Side-chain changes in a minibinder against a ureidoglycine aminohydrolase cupin protein

A glutamate on a loop near the amino terminus of the target sits in a cluster of hydrogen bonds from the starting binder. The target is an (S)-ureidoglycine aminohydrolase cupin domain-containing protein from Hyphomicrobiales, and the binder is a minibinder of 94 residues. All structures and binding effects here are computed, not measured in experiments.

Target sequence: MTLHRLDPSAAEPIIEPVAADRVLAGAPQTIVRVTYDAPAERLCAGEWEAGVGTWRVSYEEWEYCLVTAGRCIVTGDDGTRIEAGPGDSFVLEPGFSGTWEVVEPMRKHWVIRTP

Starting binder sequence: MTEEEARKIIEEIISNPEFEDEDEDLEEIKNDPDLKIIDLQKIEVEDFSIWMAKFELKSGKPFYINVSEQYNVYLSIRGRVYKYDPNEKVFKRR

Co-folded model of the target and the binder:
């Protein structure tokens, strides 16, 4: 099948609290729903939610993000900074290292390509 | 799914975990002989019921296993998610 409907409400939630050694503020928890899974193509897509908090991230994958609710601020160790709310999109490239701050409980659609 | 059923599934899988990928975190999981469930709780999200088990590695890093009512098993560590393939008995990156 080469056409797929993506339906987050039908996907099983995968729940992960953010590890304390990465947390800078709050007690954030993430919920991931995978809606498209093509490991042979090294592609995956889905929906992600997070509560208020700030934590460190590092990326080995390529990721496209589209914020659909809430607000975040993503800041690289190189000083680059993006504030994003509903309708805003951005890309994180392999090698990105920095912080993810969730200012208002947020939701995003995402697509990743793994190395 | 009962707590006892979820615990049994998780303990069987984690007794000899295998991963399709190789990285430092996964090697730490494979090589820790003392892995135990630190906390096991049932979480309701909308129409889904999930059992979530917390583990802690010797390094202090936590990781989590989710088990669904459909017996799907997921492992999460530092924002990376793996799904257990029960036929191959291996976790595969999602």
């Amino acid at each position: 099948m080469t056409l797929h409907r993506l339906d987050p409400s039908a996907a099983e939630p995968i729940i992960e609290p953010v590890a304390a050694d990465r947390v800078l503020a709050g007690a954030p928890q993430t919920i991931v729903r995978v809606t498209y899974d093509a490991p042979a193509e090294r592609l995956c897509a889905g929906e992600w939610e997070a509560g208020v908090g700030t934590w460190r991230v590092s990326y080995e994958e390529w990721e496209y993000c589209l914020v659909t609710a809430g607000r975040c601020i993503v800041t690289g160790d190189d000083g680059t900074r993006i504030e994003a709310g509903p309708g805003d999109s951005f890309v994180l490239e392999p090698g990105f290292s920095g912080t993810w701050e969730v200012v208002e409980p947020m939701r995003k659609h995402w697509v990743i390509r793994t190395p | 799914m009962t707590e006892e059923e979820a615990r049994k599934i998780i303990e069987e899988i984690i007794s000899n975990p295998e991963f399709e990928d190789e990285d430092e975190d996964l090697e730490e999981i494979k090589n820790d002989p003392d892995l135990k469930i630190i906390d096991l709780q049932k979480i309701e999200v909308e129409d889904f019921s999930i059992w979530m088990a917390k583990f802690e590695l010797k390094s202090g890093k936590p990781f989590y296993i989710n088990v669904s009512e459909q017996y799907n098993v997921y492992l999460s560590i530092r924002g990376r998610v793996y799904k257990y393939d029960p036929n191959e008995k291996v976790f595969k990156r999602r």

The glutamate is E12, and its partners on the binder are S68, N72 and Y74. The target chain continues through P13 into a strand made of I14, I15, E16 and P17, which lies against the binder's strands. Further along, A19 leads into a helical segment bearing D21 and R22. Each variant makes one change to the binder and is compared with the best design so far.

The first variant changes I to Y at position 43, on the binder's first strand, where the isoleucine touches target I15. It comes out behind the starting design in the prediction. The tyrosine still meets I15 and adds a hydrogen bond to target Q29, while binder R93 loses contact with target T114. The new bond apparently does not repay the cost of accommodating a ring.

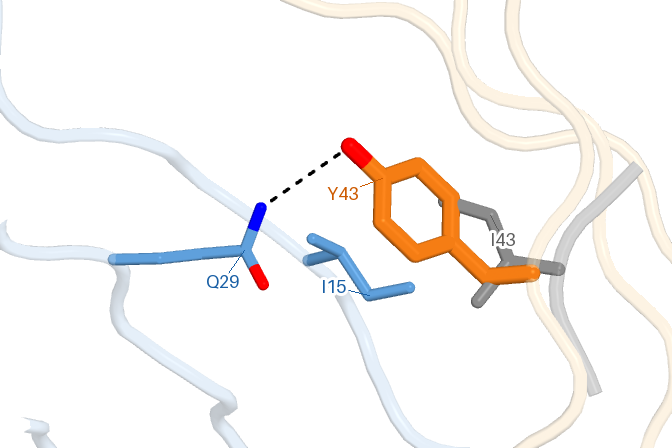
I to Y at position 43 beside target I15 and Q29, with the old side chain in gray, the new one in orange and target residues in blue. Throughout, dashed lines are the polar contacts of just the one model drawn; a bond that most other predictions lack is treated as absent in the text.

On the fourth strand, a serine rests against target E16, and the change is S to A at position 76. Predicted affinity increases, and this becomes the best design so far. Alanine keeps the E16 contact, and new contacts appear between binder V45 and target I31, binder N66 and target I15, and binder Y74 and target E12. Removing a hydroxyl that made no hydrogen bond to the target may let the surfaces settle closer.

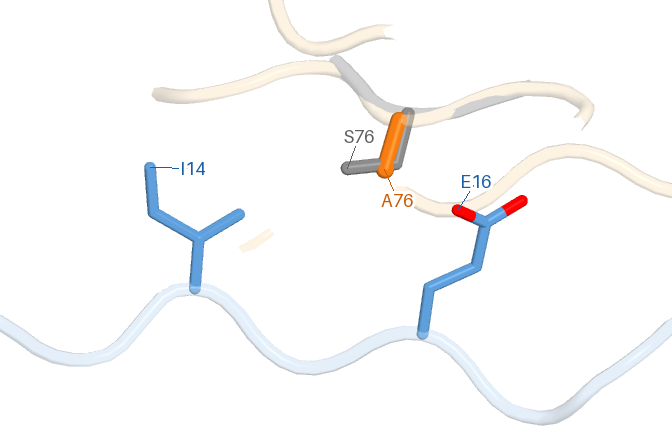
S to A at position 76, with target I14 and E16.

With A76 carried forward, S to N at position 68 alters a third-strand residue that hydrogen-bonds to target E12. The variant falls behind in the prediction. Asparagine preserves the bond, but binder F48 loses contact with target A11, binder Y74 fits less closely against E12, and binder R78 loses a salt bridge to target D21. The larger side chain probably nudges the binder out of place.

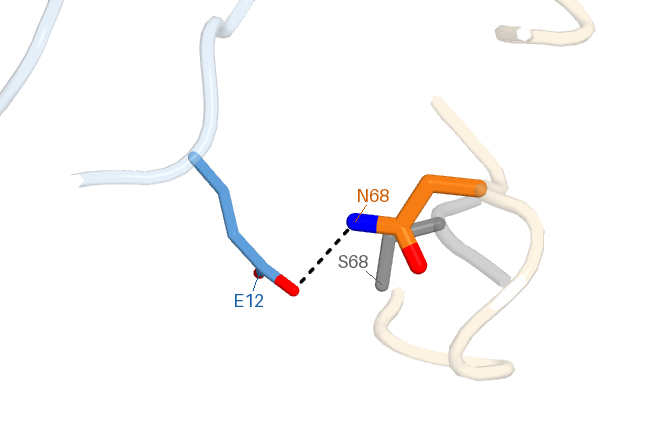
S to N at position 68, with target E12.

Changing M to V at position 52, on the second strand, replaces a side chain that spans target I15 and P17. Predicted affinity decreases. Valine touches only I15, which suggests that methionine's reach to the proline ring is useful.

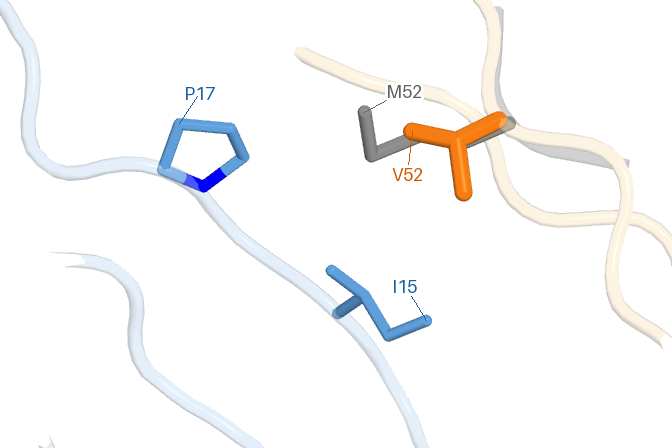
M to V at position 52, near target I15 and P17.

The binder's N66, on the third strand, lies against target I14 and I15 and hydrogen-bonds to the backbone of I15. With N to I at position 66, the design comes out far behind in the prediction. No reliable bound arrangement emerges, so the new contacts are unknown. An isoleucine side chain cannot form hydrogen bonds, and it would plausibly leave a polar backbone group covered but unpartnered.

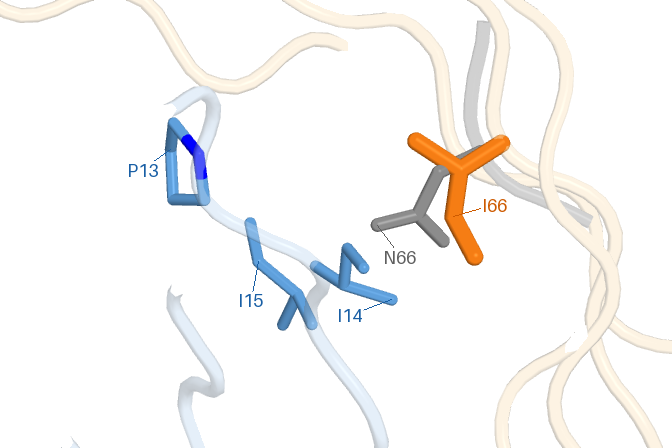
N to I at position 66, with the variant overlaid on the earlier design's pose beside target P13, I14 and I15.

Back on the first strand, V to D at position 45 puts a charge where valine touches target P13, I15 and I31. Predicted affinity is essentially unchanged, and valine is retained. The aspartate finds no lasting partner, while binder F48 gains target I15 and loses A11. Binder E46 gives up its salt bridge to target R33 but also moves clear of the similarly charged target E49, so gains and losses may cancel.

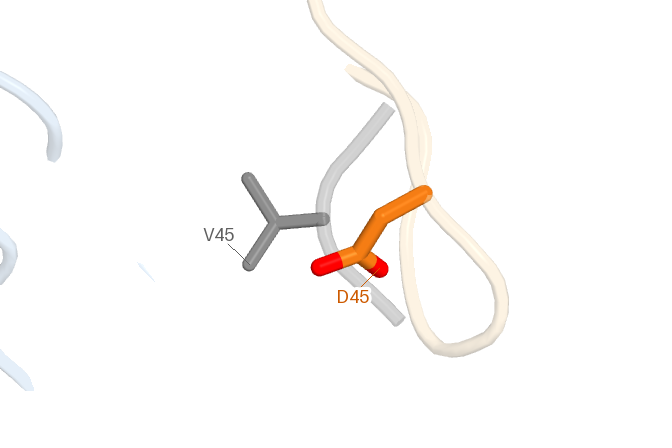
V to D at position 45, with the old binder overlaid on the new pose and no target residue near enough to draw.

The change of Y to F at position 74 removes the hydroxyl from a fourth-strand residue that touches target E12 and I14 and hydrogen-bonds to E12. The prediction puts this variant behind. The ring remains against I14 but no longer engages E12, pointing to the hydroxyl's bond with the carboxylate as a real contribution.

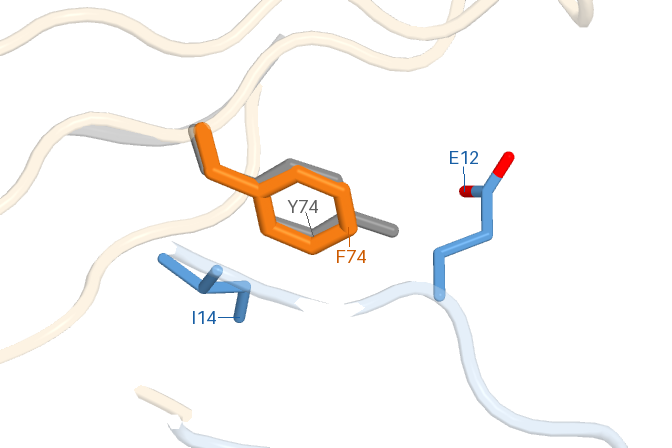
Y to F at position 74, with target E12 and I14.

In the loop after the binder's fourth strand, a glycine makes a backbone hydrogen bond to target E16. Changing G to H at position 79 decreases predicted affinity. That bond survives, but the neighbouring binder R78 loses its salt bridge to target D21. Glycine may permit a loop shape that histidine adopts less easily.

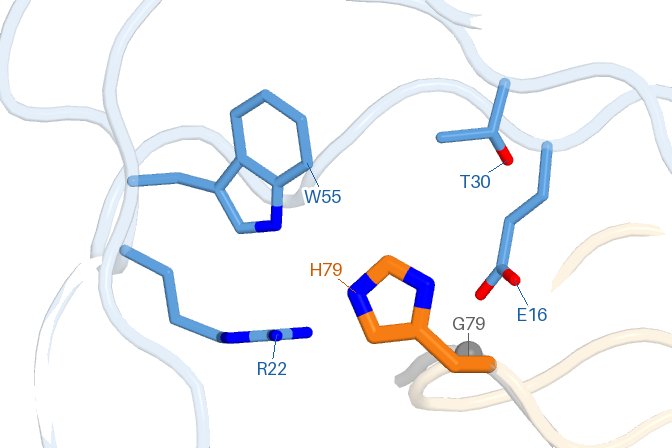
G to H at position 79, among target E16, R22, T30 and W55.

The adjacent arginine also bonds to target E16 through its backbone, and its side chain pairs with target D21 while lying against the positively charged target R22. A variant with R to V at position 78 comes out behind in the prediction. Only the backbone bond remains. Valine removes the likely repulsion from R22, but seems too short to reach the helix at all.

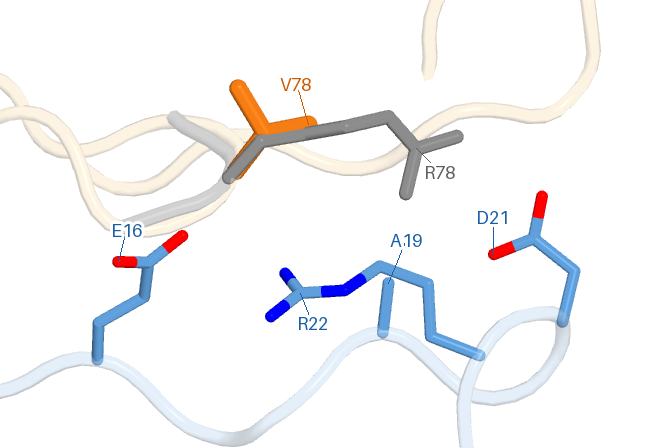
R to V at position 78, with target E16, A19, D21 and R22.

On the second strand, I to Y at position 50 replaces a residue in contact with target P13 and I15. Predicted affinity decreases sharply, and the binder can no longer be placed on the target with confidence. A reasonable inference is that this nonpolar spot fits isoleucine but lacks room for a long, rigid ring with a polar tip.

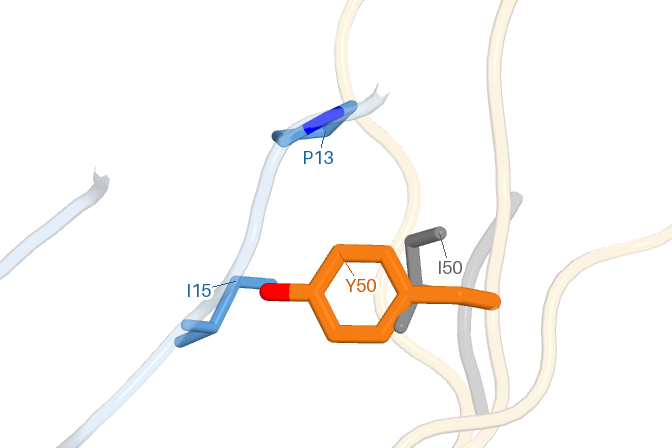
I to Y at position 50, with the variant superimposed on the earlier design's pose near target P13 and I15.

The change of S to K at position 68 offers target E12 a positive charge in place of serine's hydrogen bond. This variant lands far behind in the prediction. Lysine does touch E12 and forms a salt bridge with it, but binder N72 sits less snugly against that glutamate, binder F48 loses target A11, and binder R78 loses its bridge to target D21. Together with the asparagine result, this suggests that small size matters more here than complementary charge.

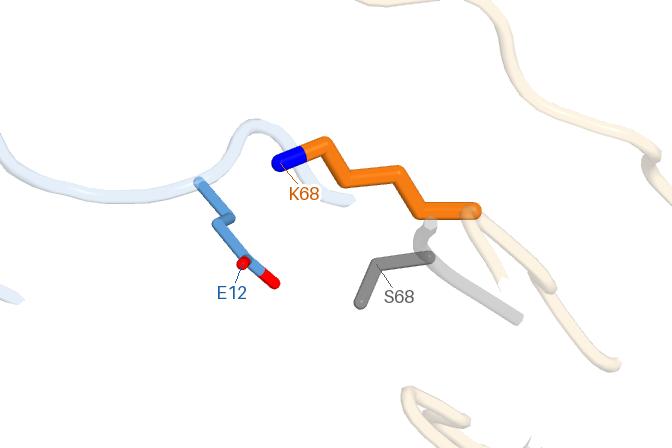
S to K at position 68, with target E12.

The ring of binder Y64, on the third strand, lies over target E16 and P17. Changing Y to R at position 64 brings a large decrease in predicted affinity and leaves the bound position uncertain. Aromatic rings often stack well on proline, and arginine probably cannot replace that fit, even with a glutamate nearby to attract it.

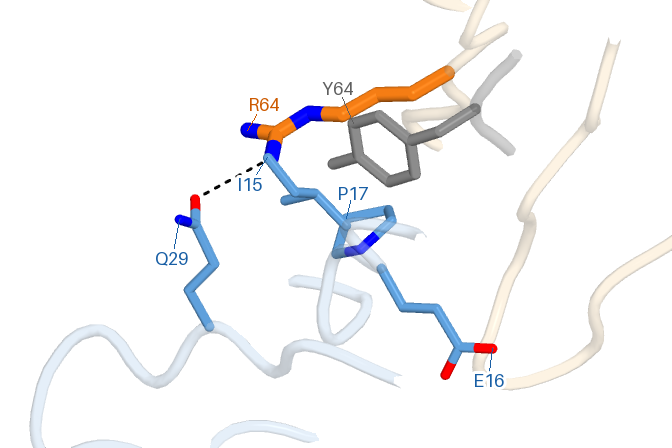
Y to R at position 64, with target I15, E16, P17 and Q29.

Another variant changes N to Y at position 66, replacing the asparagine that contacts target I14 and bonds to the I15 backbone. It comes out far behind in the prediction, with no dependable model of the complex. Since both an aliphatic and an aromatic replacement fare badly, the compact amide and its hydrogen-bond geometry are likely what suit this position.

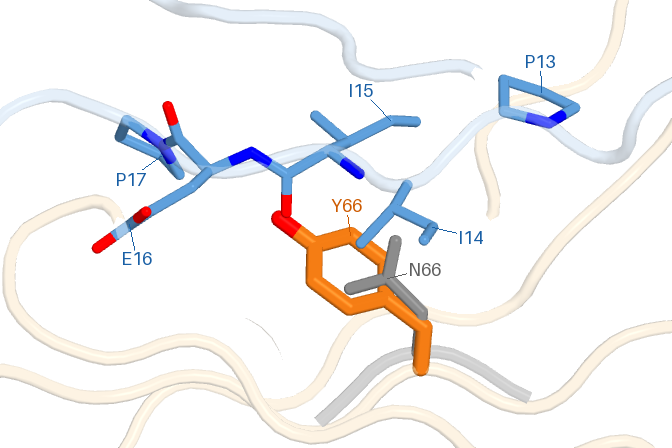
N to Y at position 66, with the variant set on the earlier design's pose alongside target P13 through P17.

With I to E at position 43, an acidic side chain replaces the isoleucine beside target I15. The prediction is about level, and the change is not carried forward. Glutamate still touches I15, presumably through its methylene groups, so this position appears to accept a charge more readily than tyrosine's bulk.

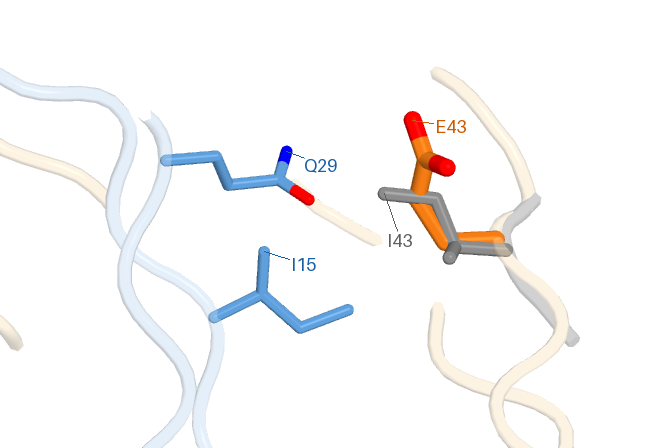
I to E at position 43, with target I15 and Q29.

The change of M to Y at position 52 puts a ring where methionine meets target I15 and P17. Predicted affinity decreases greatly. Like valine, tyrosine keeps I15 and loses P17, although that shared loss does not explain why it fares so much worse. Methionine's flexibility may matter as well as its length.

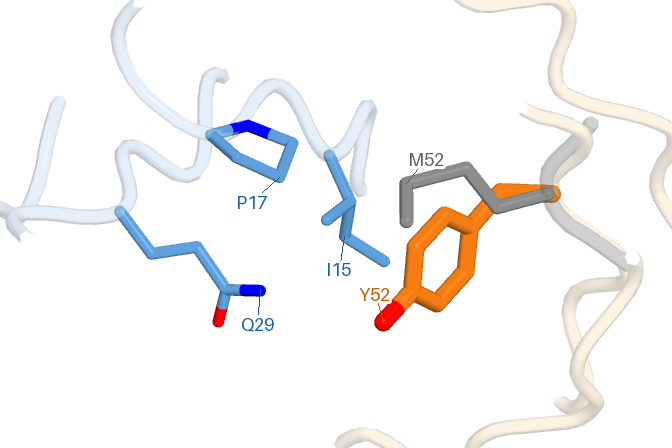
M to Y at position 52, with target I15, P17 and Q29.

In the binder loop, R to Y at position 78 exchanges the arginine that bonds to target E16, pairs with D21 and abuts R22. The variant comes out ahead in the prediction and becomes the best design so far. Tyrosine keeps the backbone bond to E16, lies against target A19, D21 and R22, and hydrogen-bonds to D21, though binder Y74 loses some close contact with target E12. Like valine it removes the positive charge beside R22, but it also reaches the helix, which probably accounts for the difference.

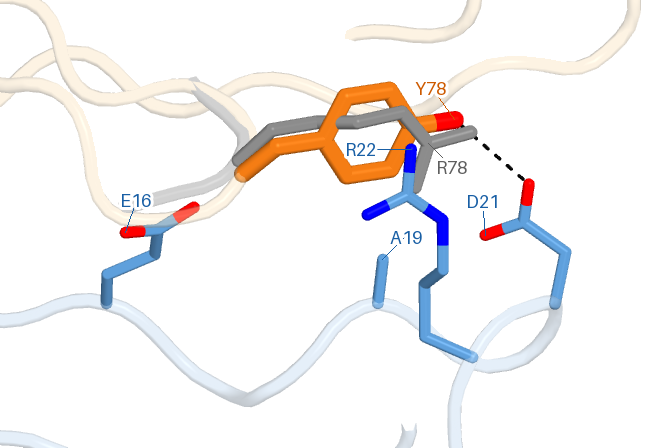
R to Y at position 78, with target E16, A19, D21 and R22.

On the design carrying A76 and Y78, R to K at position 80 alters a fifth-strand residue that only grazes target E16. Predicted affinity stays about the same, so arginine is kept. Lysine forms a salt bridge with target E60, perhaps too exposed to water to add much.

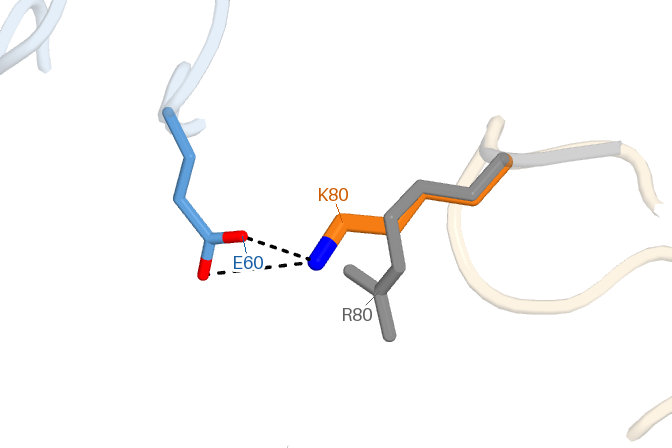
R to K at position 80, with target E60.

The best design overall combines S to A at position 76 with R to Y at position 78. It comes out far ahead of the starting design in the prediction, and its interface is modelled with confidence.

Final binder sequence: MTEEEARKIIEEIISNPEFEDEDEDLEEIKNDPDLKIIDLQKIEVEDFSIWMAKFELKSGKPFYINVSEQYNVYLAIYGRVYKYDPNEKVFKRR

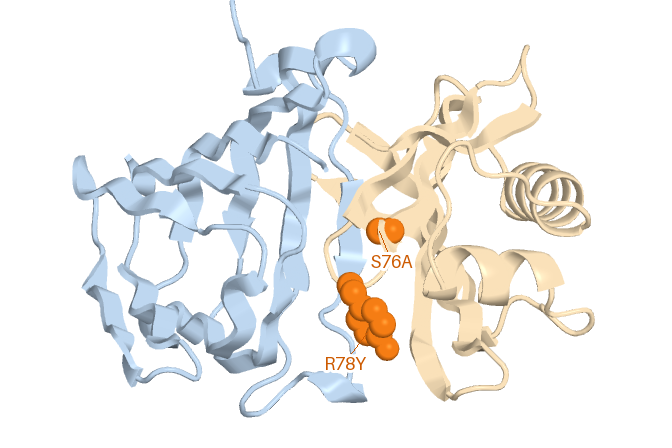
The whole final complex, with the target in pale blue, the binder in pale orange and the changed side chains, A76 and Y78, as orange spheres.

The predictions favor a binder closely fitted to the target stretch from E12 to P17. Its core positions are N66, whose amide bonds to the target I15 backbone, I50, an aliphatic side chain against target P13 and I15, M52, long and flexible enough to span target I15 and P17, and Y64, a ring over target E16 and P17. Around target E12 they favor neutral hydrogen-bond donors, with a small serine at binder position 68 and a tyrosine at 74, alongside N72, which was not varied. Near target E16 and the helix, they favor alanine at binder position 76, glycine at 79, and at 78 an uncharged ring that can cover A19 and R22 while bonding to D21.

Binder positions 43, 45 and 80 each tolerate a substitution without predicted gain. The changes to avoid are tyrosine at 43, 50 or 52, larger residues at 68 or 79, shortening to valine at 52 or 78, and loss of the amide at 66, the ring at 64 or the hydroxyl at 74. On this surface, a new salt bridge or hydrogen bond does not by itself increase predicted affinity, and the fit of the side chain appears to count for more.